The target is a coil-containing protein from a Synergistaceae bacterium.

Target sequence: MNEMKKREERDLIKKAMEENGLRLTIYQKSCFRNGALIEKILYKGWNDEGEEVASGSCLAKVLESIEKWRERESTVKKPTSATAQS

Starting nanobody, numbered sequentially along the chain: DVQLVESGGGLVQPGGSLRLSCAASGRTVSDLNMGWFRQAPGKAREFVVAIDPDGWTNDAVSLEGRFTISRDNAKNTVYLQINSLRPEDTAVYYCASRDSKKTLNLELPRVFDYWGQGTLVTVSS

Here is the predicted structure of the unmutated complex.
Amino acid sequence: MNEMKKREERDLIKKAMEENGLRLTIYQKSCFRNGALIEKILYKGWNDEGEEVASGSCLAKVLESIEKWRERESTVKKPTSATAQS
Amino acid sequence: DVQLVESGGGLVQPGGSLRLSCAASGRTVSDLNMGWFRQAPGKAREFVVAIDPDGWTNDAVSLEGRFTISRDNAKNTVYLQINSLRPEDTAVYYCASRDSKKTLNLELPRVFDYWGQGTLVTVSS
């Protein structure tokens, strides 16, 4: 596996979490597949309340998770504007 | 109720390695979030590493990967492997457990329900 590409991806994930005000934790797991040791990574993002609001195994999945969280935040916690009074 | 007993602490030289054990009873370790913390004299308790029931591990970035958690379900025991020991690793090391029903940030000591009494590791030349 390309270690430089993995480091670049982790740096981009860290930046994405920071830009969204999330604390990043990095989870690792080792497992055997066809007699080979395979390492897996899972990234989790936590809000200021300590709740997990984003996660993914790679940059694309993390970005998708953050976007879904942001959309959920805007619709569920949307301020009571004119639409909320209908 | 979960009981946790740490062992394996002692005096080691810088650059050495040490493996701590945390024997659990009352619950199966594979059903729990398990963590290692440490507390040096005059400092707050510090997160070292944790493992969740699914086998995912999370370690403190500041420790540069020198600390590895593993578990042996047959012995109901969790281990902390410490490599490249430094004088600043001198501390009492604590094992902790938490039920896995709710996702929480395991780096926080307050989320853990049960704690061992600790085992002292001294790194000195």

All structures here are computed, and each mutation's effect is inferred from a model's assessment of the interface, not measured.

What happens when the binder's Val29, a CDR1 residue with no steady target contact, is mutated to Phe? Predicted binding is improved, and this design becomes the parent, the best so far and the basis for the next step. Phe29 makes no steady contact either, but the binder's Thr103 gains a hydrogen bond to the target's Glu52. Any benefit is probably indirect, perhaps through the way the loops settle.

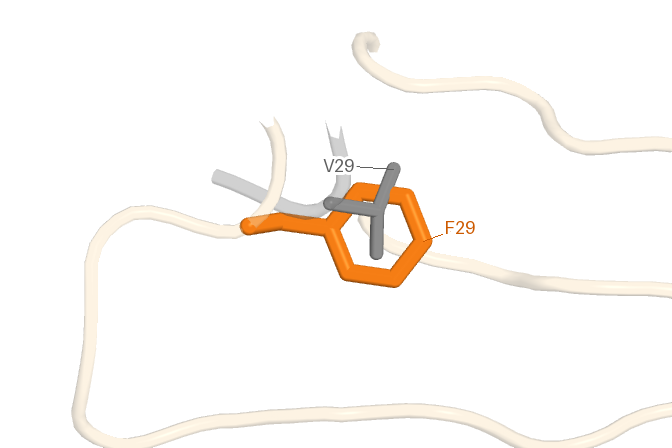
Val29 to Phe, with the old side chain gray and the new one orange; target residues, blue in the close-ups, are too distant to appear here. Throughout, dashed lines are the polar contacts of just the one model drawn; the text counts only contacts that most of the models share.

In CDR2, Asn58 hydrogen-bonds to the backbone of the target's Ile26 and lies against its Tyr27. How does Asn58 to Thr fare? It ranks higher and is carried forward. Thr58 makes the same contacts, so they do not explain the gain. Threonine's branched side chain generally suits extended backbone, which may help beside this target strand.

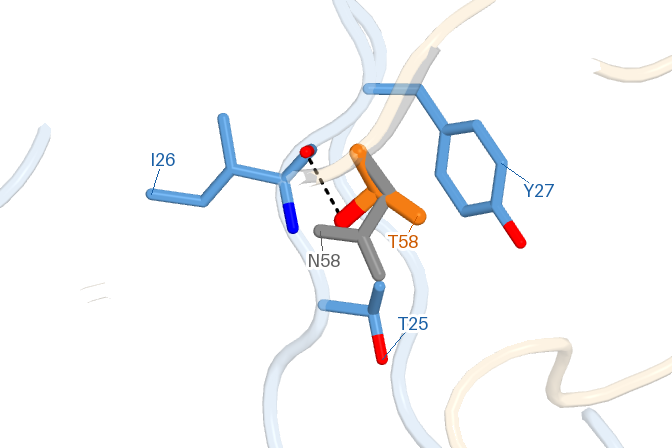
Asn58 to Thr, beside the target's Thr25, Ile26 and Tyr27.

Asp54, also in CDR2, has a backbone hydrogen bond to the target's Lys29. What does Asp54 to Leu do? Predicted binding is essentially unchanged, and the parent stays. Leu54 keeps the bond, which suggests that a negative charge is not needed here despite the nearby lysine.

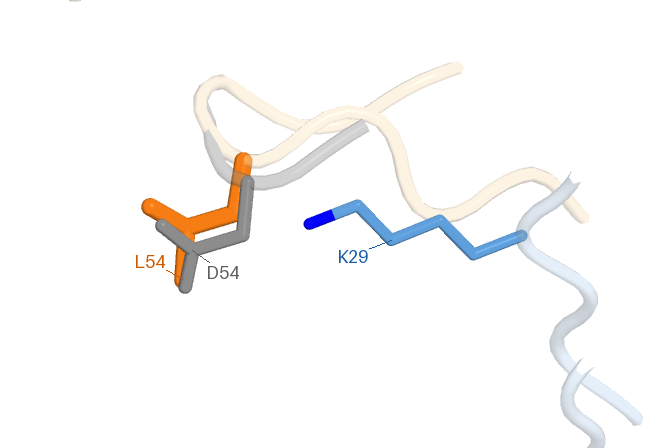
Asp54 to Leu, with the target's Lys29.

What about Leu106 to Arg, at a CDR3 position that only grazes the target's Tyr27? Computed binding goes down, so Leu106 is kept. The arginine rests against the target's Trp46, while the binder's Thr103 loses its packing on Glu52. The long, charged side chain may gain its contact at the cost of displacing the loop.

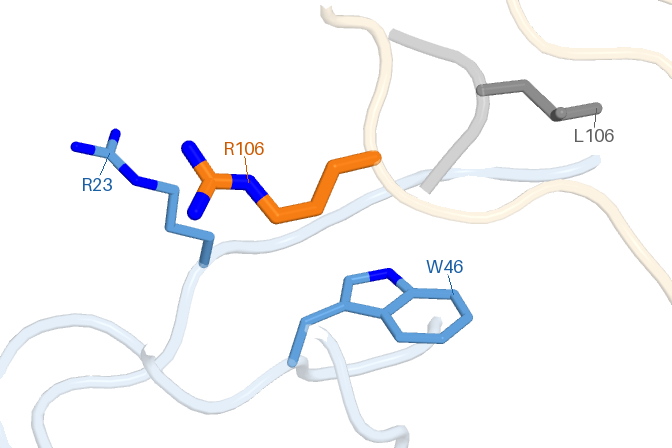
Leu106 to Arg, with the old binder overlaid on the new pose, near the target's Arg23 and Trp46.

Trp56 in CDR2 lies against six target residues: Tyr27, Gln28, Lys29, Lys40, Ile41 and Leu42. What follows from Trp56 to Thr? Predicted binding is sharply reduced, and the mutation is dropped. The model can no longer place the binder with confidence. The broad indole ring spans two target strands, a surface that threonine is probably much too small to cover.

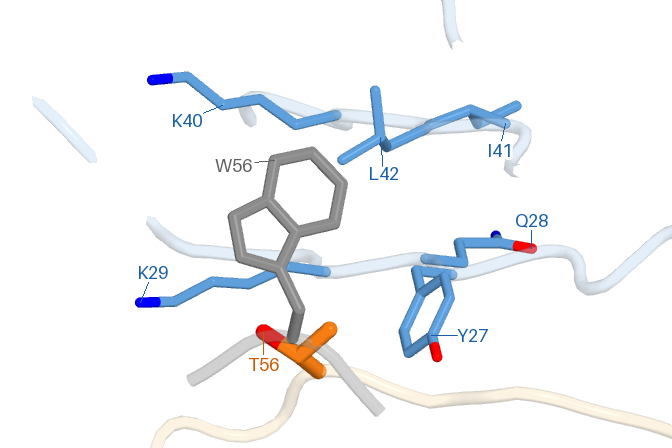
Trp56 to Thr, with the target's Tyr27, Gln28, Lys29, Lys40, Ile41 and Leu42.

How does the model judge Asn105 to Tyr, where the CDR3 asparagine sits against the target's Trp46? The two designs rank about level, and Asn105 remains. Tyrosine touches both Trp46 and the target's Arg23, and the binder's Thr103 now reaches Lys44. There seems to be room for a ring here, but the added contacts bring no predicted advantage.

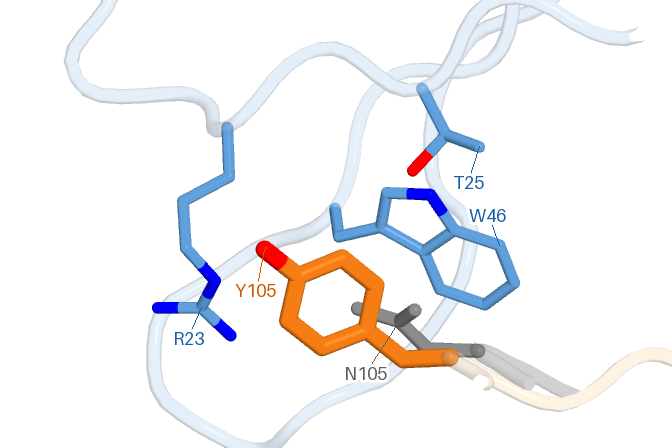
Asn105 to Tyr, near the target's Arg23, Thr25 and Trp46.

What is the effect of Asp54 to Ser, at the residue with the backbone bond to the target's Lys29? Computed binding holds steady, and the parent is retained. Serine preserves the bond just as leucine does, as expected if the main chain matters more here than the side chain.

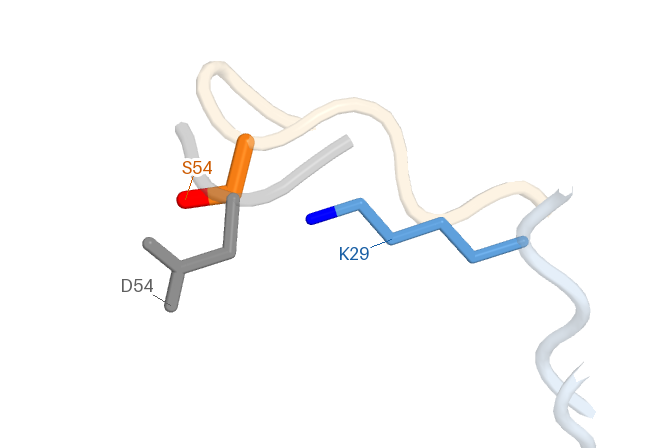
Asp54 to Ser, with the target's Lys29.

What if Asp54 to Glu is combined with Thr103 to Arg? In the parent, Asp54 has its backbone bond to the target's Lys29, while Thr103 in CDR3 packs against and hydrogen-bonds to Glu52. The pair is computed to be favorable, and both mutations are carried forward. Glu54 keeps the backbone bond, and Arg103 lies along Glu52 and forms a salt bridge with it. That charge pairing is a plausible reason, though this step cannot separate the two mutations.

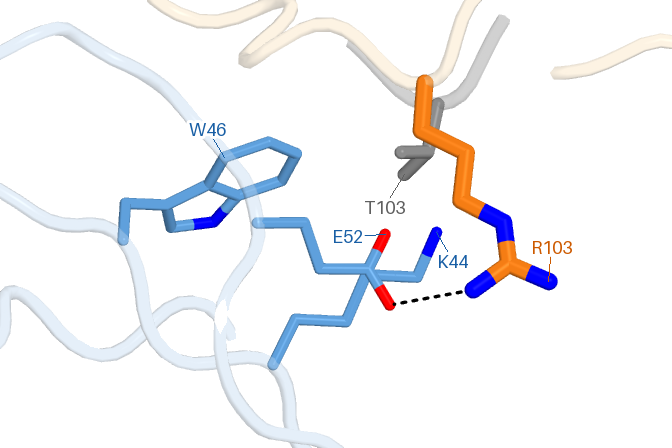
Thr103 to Arg, among the target's Lys44, Trp46 and Glu52.

Glu54 now supplies the backbone bond to the target's Lys29, so what does Glu54 to Leu change? The ranking is much the same, and Glu54 stays. The bond persists, although a salt bridge between the binder's Glu107 and the target's Arg23 disappears. Since leucine matches both Asp and Glu at position 54, Arg103 probably accounts for the previous gain.

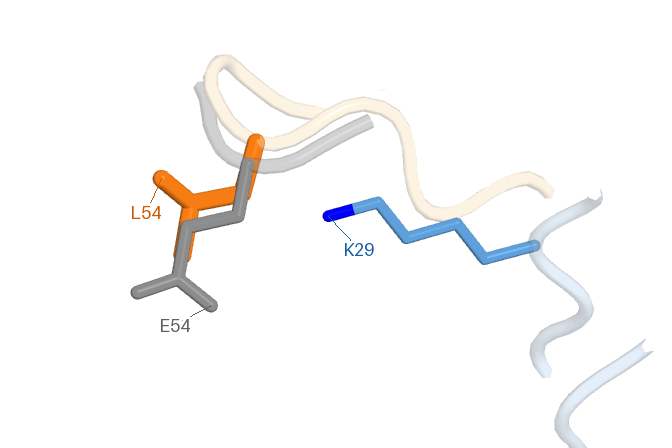
Glu54 to Leu, with the target's Lys29.

In the parent, Glu107 of CDR3 forms that salt bridge with Arg23 and also contacts the target's Thr25. How does Glu107 to Ala compare? By the model it is less likely to bind, and it is set aside. Alanine loses the bridge and only brushes Thr25. The bridge also vanishes in the previous step with no evident cost, so the lost reach to Thr25 may be at least as important.

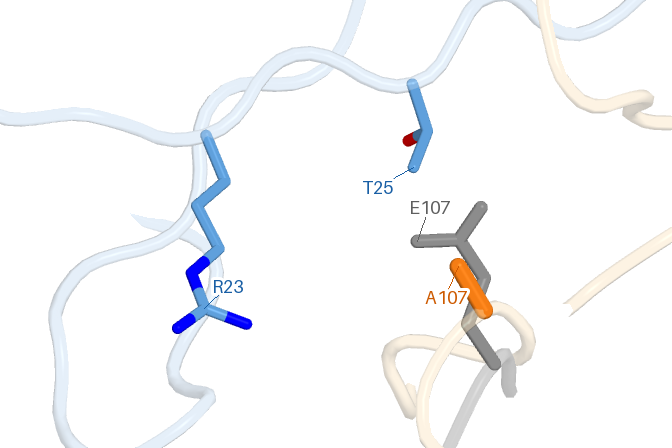
Glu107 to Ala, with the target's Arg23 and Thr25.

What comes of Arg110 to Tyr, at a CDR3 residue with no steady hold on the target? Predicted binding is about the same, leaving the parent in place. Tyr110 finds no steady partner either. Elsewhere, the binder's Thr58 meets the target's Thr25 and its Lys102 forms a salt bridge with Glu51, but Arg103 comes near the target's like-charged Lys44. These shifts may offset one another.

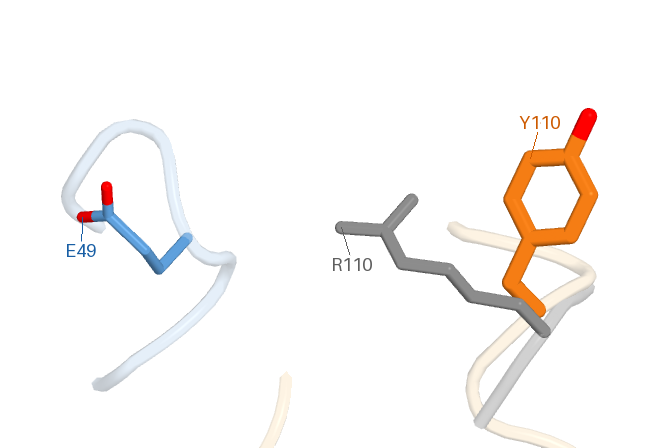
Arg110 to Tyr, near the target's Glu49.

Gly55 in CDR2 makes only glancing contact with the target's Gln28 and Lys29. What does Gly55 to Gln bring? Computed binding hardly moves, so glycine is kept. The glutamine settles against Lys29, showing that a side chain fits in the model, but this flexible contact apparently adds little.

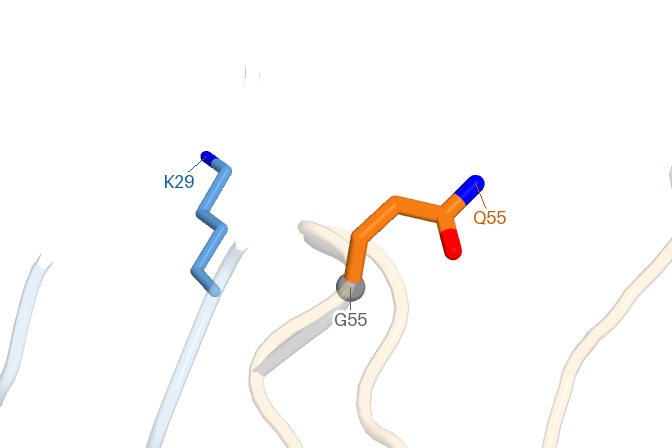
Gly55 to Gln, with the target's Lys29.

How does Asn105 to Pro turn out, given that the asparagine rests on the target's Trp46? It ranks far lower and is discarded. Proline still touches Trp46, and the binder gains contacts from Thr58 to Thr25 and from the Leu104 backbone to Tyr27, while Arg103 approaches the target's positive Lys44. The contacts alone hardly explain so large a fall. Unlike Asn and Tyr, proline restricts the backbone and lacks an amide hydrogen, so it may distort CDR3.

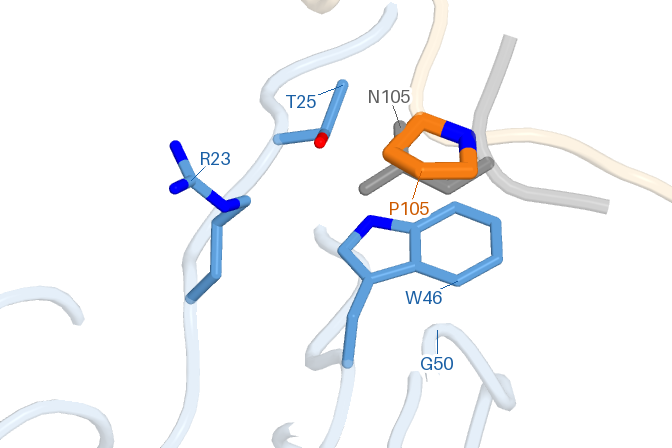
Asn105 to Pro, with the target's Arg23, Thr25, Trp46 and Gly50.

Arg98, at the start of CDR3, has no steady target contact. What does Arg98 to Ile do? Computed binding goes up, making this the new parent. Ile98 also stays off the target, but the binder's Arg103 gains a backbone-to-backbone hydrogen bond with Glu52, Leu104 packs against Glu51, and Thr58 reaches Thr25. Isoleucine may support a loop shape that fits the target more closely.

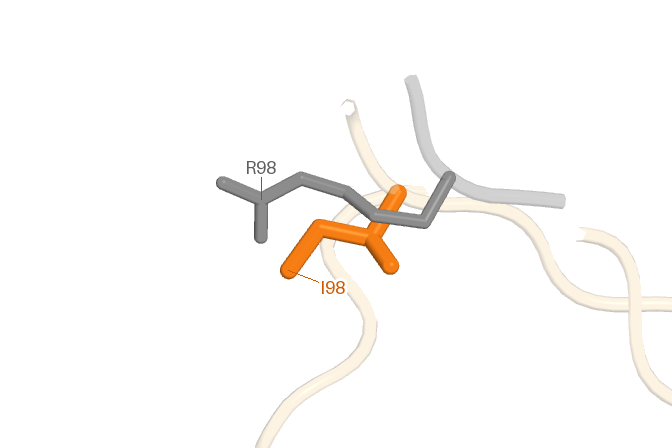
Arg98 to Ile, with no target residue near enough to be drawn.

Thr58 now touches the target's Thr25 and Tyr27 and hydrogen-bonds to the Ile26 backbone. What is the result of Thr58 to Trp? The mutation is computed to be strongly unfavorable, and Thr58 stays. The binder adopts a different pose, with Trp58 against the target's Lys29. The original site accepts the small, polar Asn and Thr, and probably has no room for an indole.

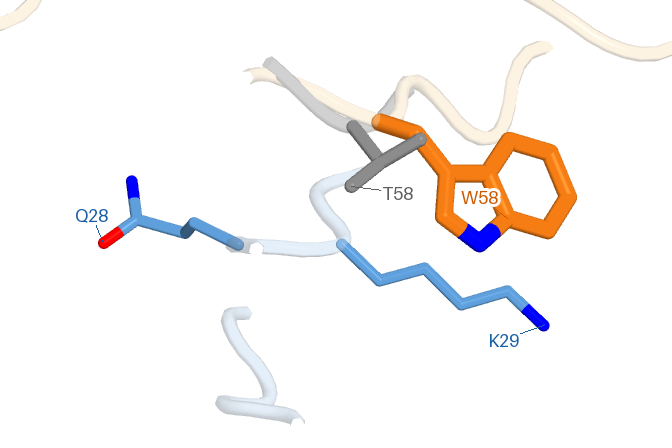
Thr58 to Trp, with the old binder overlaid on the new pose, beside the target's Gln28 and Lys29.

What about Arg103 to Leu, where arginine holds the target's Glu52 by both a salt bridge and a backbone-to-backbone bond? Predicted binding is greatly reduced, so the parent stands. Leucine only skims the target's Trp46, Gly50 and Glu52. The binder also loses the contacts of Leu104 with Glu51 and Asn105 with Gly50, and a hydrogen bond from Glu107 to Thr25. Unlike Arg or Thr, leucine offers the glutamate no polar side chain, and the surrounding loop seems to loosen as a result.

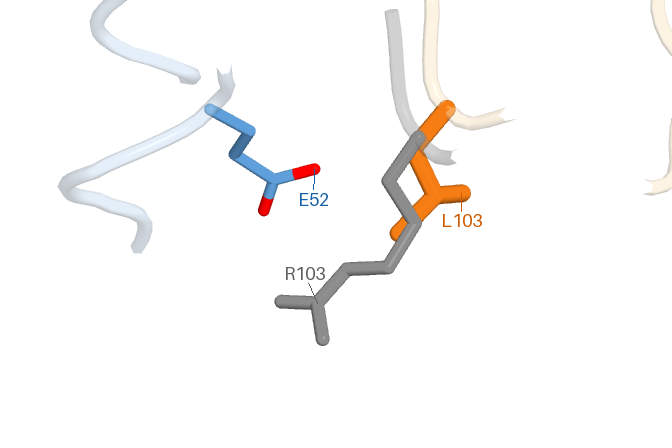
Arg103 to Leu, with the target's Glu52.

How does Trp56 to Gln fare on the target patch formed by Tyr27 to Lys29 and Lys40 to Leu42, which the tryptophan covers? Computed binding drops steeply, and Trp56 is retained. As with threonine, the model finds no reliable placement for the binder. Glutamine is longer, but it likely cannot stand in for a wide, flat, largely nonpolar ring.

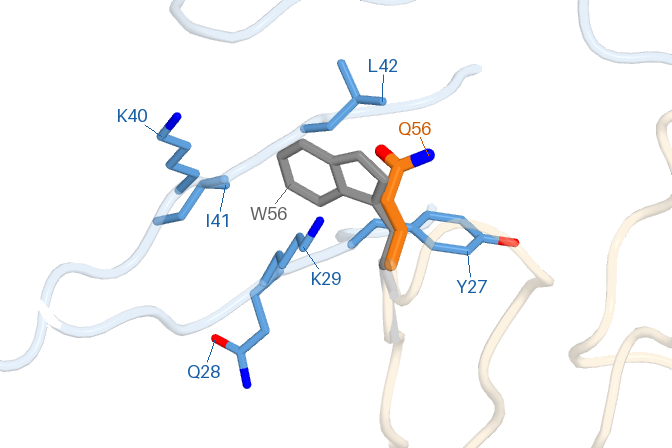
Trp56 to Gln, with the target's Tyr27, Gln28, Lys29, Lys40, Ile41 and Leu42.

What happens with Asn33 to Asp, at a CDR1 position lacking any steady target contact? The design ranks higher and takes over as the parent. Asp33 makes no steady contact either, so the interface offers no direct explanation. The added negative charge might influence the neighboring loops, but that is conjecture.

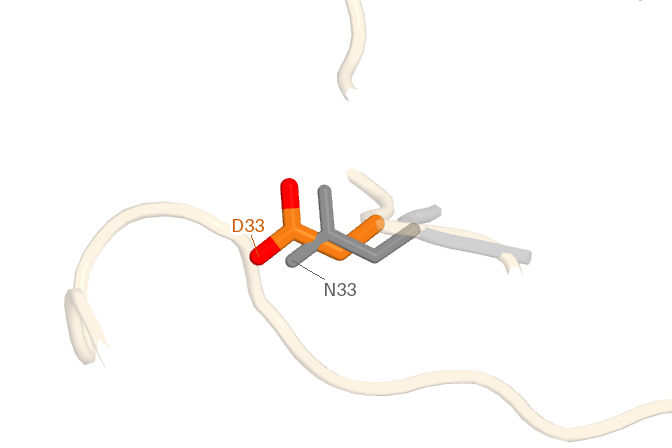
Asn33 to Asp, with no target residue close enough to be shown.

Arg103 packs against the target's Glu52, forms a salt bridge with it and bonds to its backbone. How does Arg103 to His compare? Predicted binding is reduced, and arginine is kept. Histidine preserves the backbone-to-backbone bond but loses the packing and the salt bridge. Shorter and mostly uncharged, it seems to do only part of arginine's job, though it costs less than leucine does.

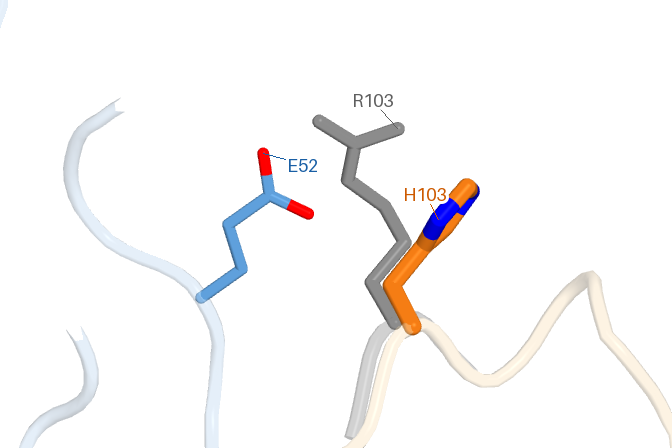
Arg103 to His, with the target's Glu52.

The best design overall carries Val29 to Phe, Asn33 to Asp, Asp54 to Glu, Asn58 to Thr, Arg98 to Ile and Thr103 to Arg. It ranks far above the starting nanobody, and its predicted interface is confident.

Final sequence: DVQLVESGGGLVQPGGSLRLSCAASGRTFSDLDMGWFRQAPGKAREFVVAIDPEGWTTDAVSLEGRFTISRDNAKNTVYLQINSLRPEDTAVYYCASIDSKKRLNLELPRVFDYWGQGTLVTVSS

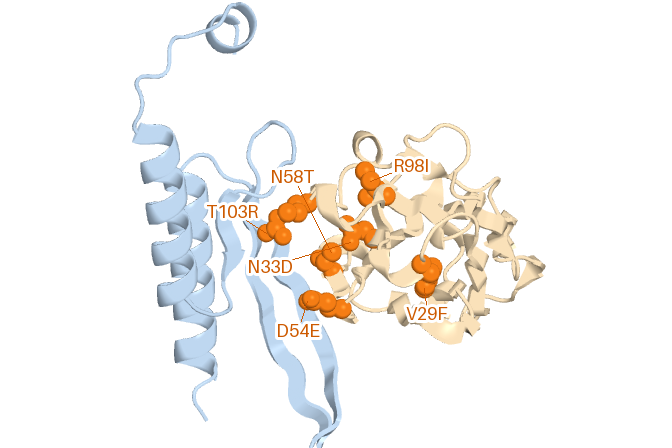
The whole final complex, with the target pale blue, the binder pale orange and the side chains that differ from the start as orange spheres.

Against this target, the predictions favor a binder that holds on in two places. In CDR2, they favor the large aromatic Trp56 across the target's Tyr27 to Lys29 and Lys40 to Leu42. Beside it, Thr57 pairs with the target's Gln28 backbone, and position 58 suits a small polar residue, with Thr the best tried, bonding to the Ile26 backbone. Position 54 binds Lys29 through the main chain and tolerates varied side chains.

In CDR3, the model favors the long, positive Arg103 against the target's Glu52. Leu104 rests on Glu51, Asn105 touches Trp46 and pairs with the Gly50 backbone, and Glu107 has the reach to hydrogen-bond to Thr25. Arg110 bonds to the target's Asp48 backbone in the final model, although Tyr does as well there in an earlier parent. Phe29, Asp33 and Ile98 in the binder are favored without any steady target contact.

The predictions argue most strongly against a smaller polar residue at binder position 56, a bulky ring at 58, leucine at 103 and proline at 105, and less strongly against His103, Arg106 and Ala107. Extra contacts alone, as with Gln55 or Tyr105, do not raise predicted binding.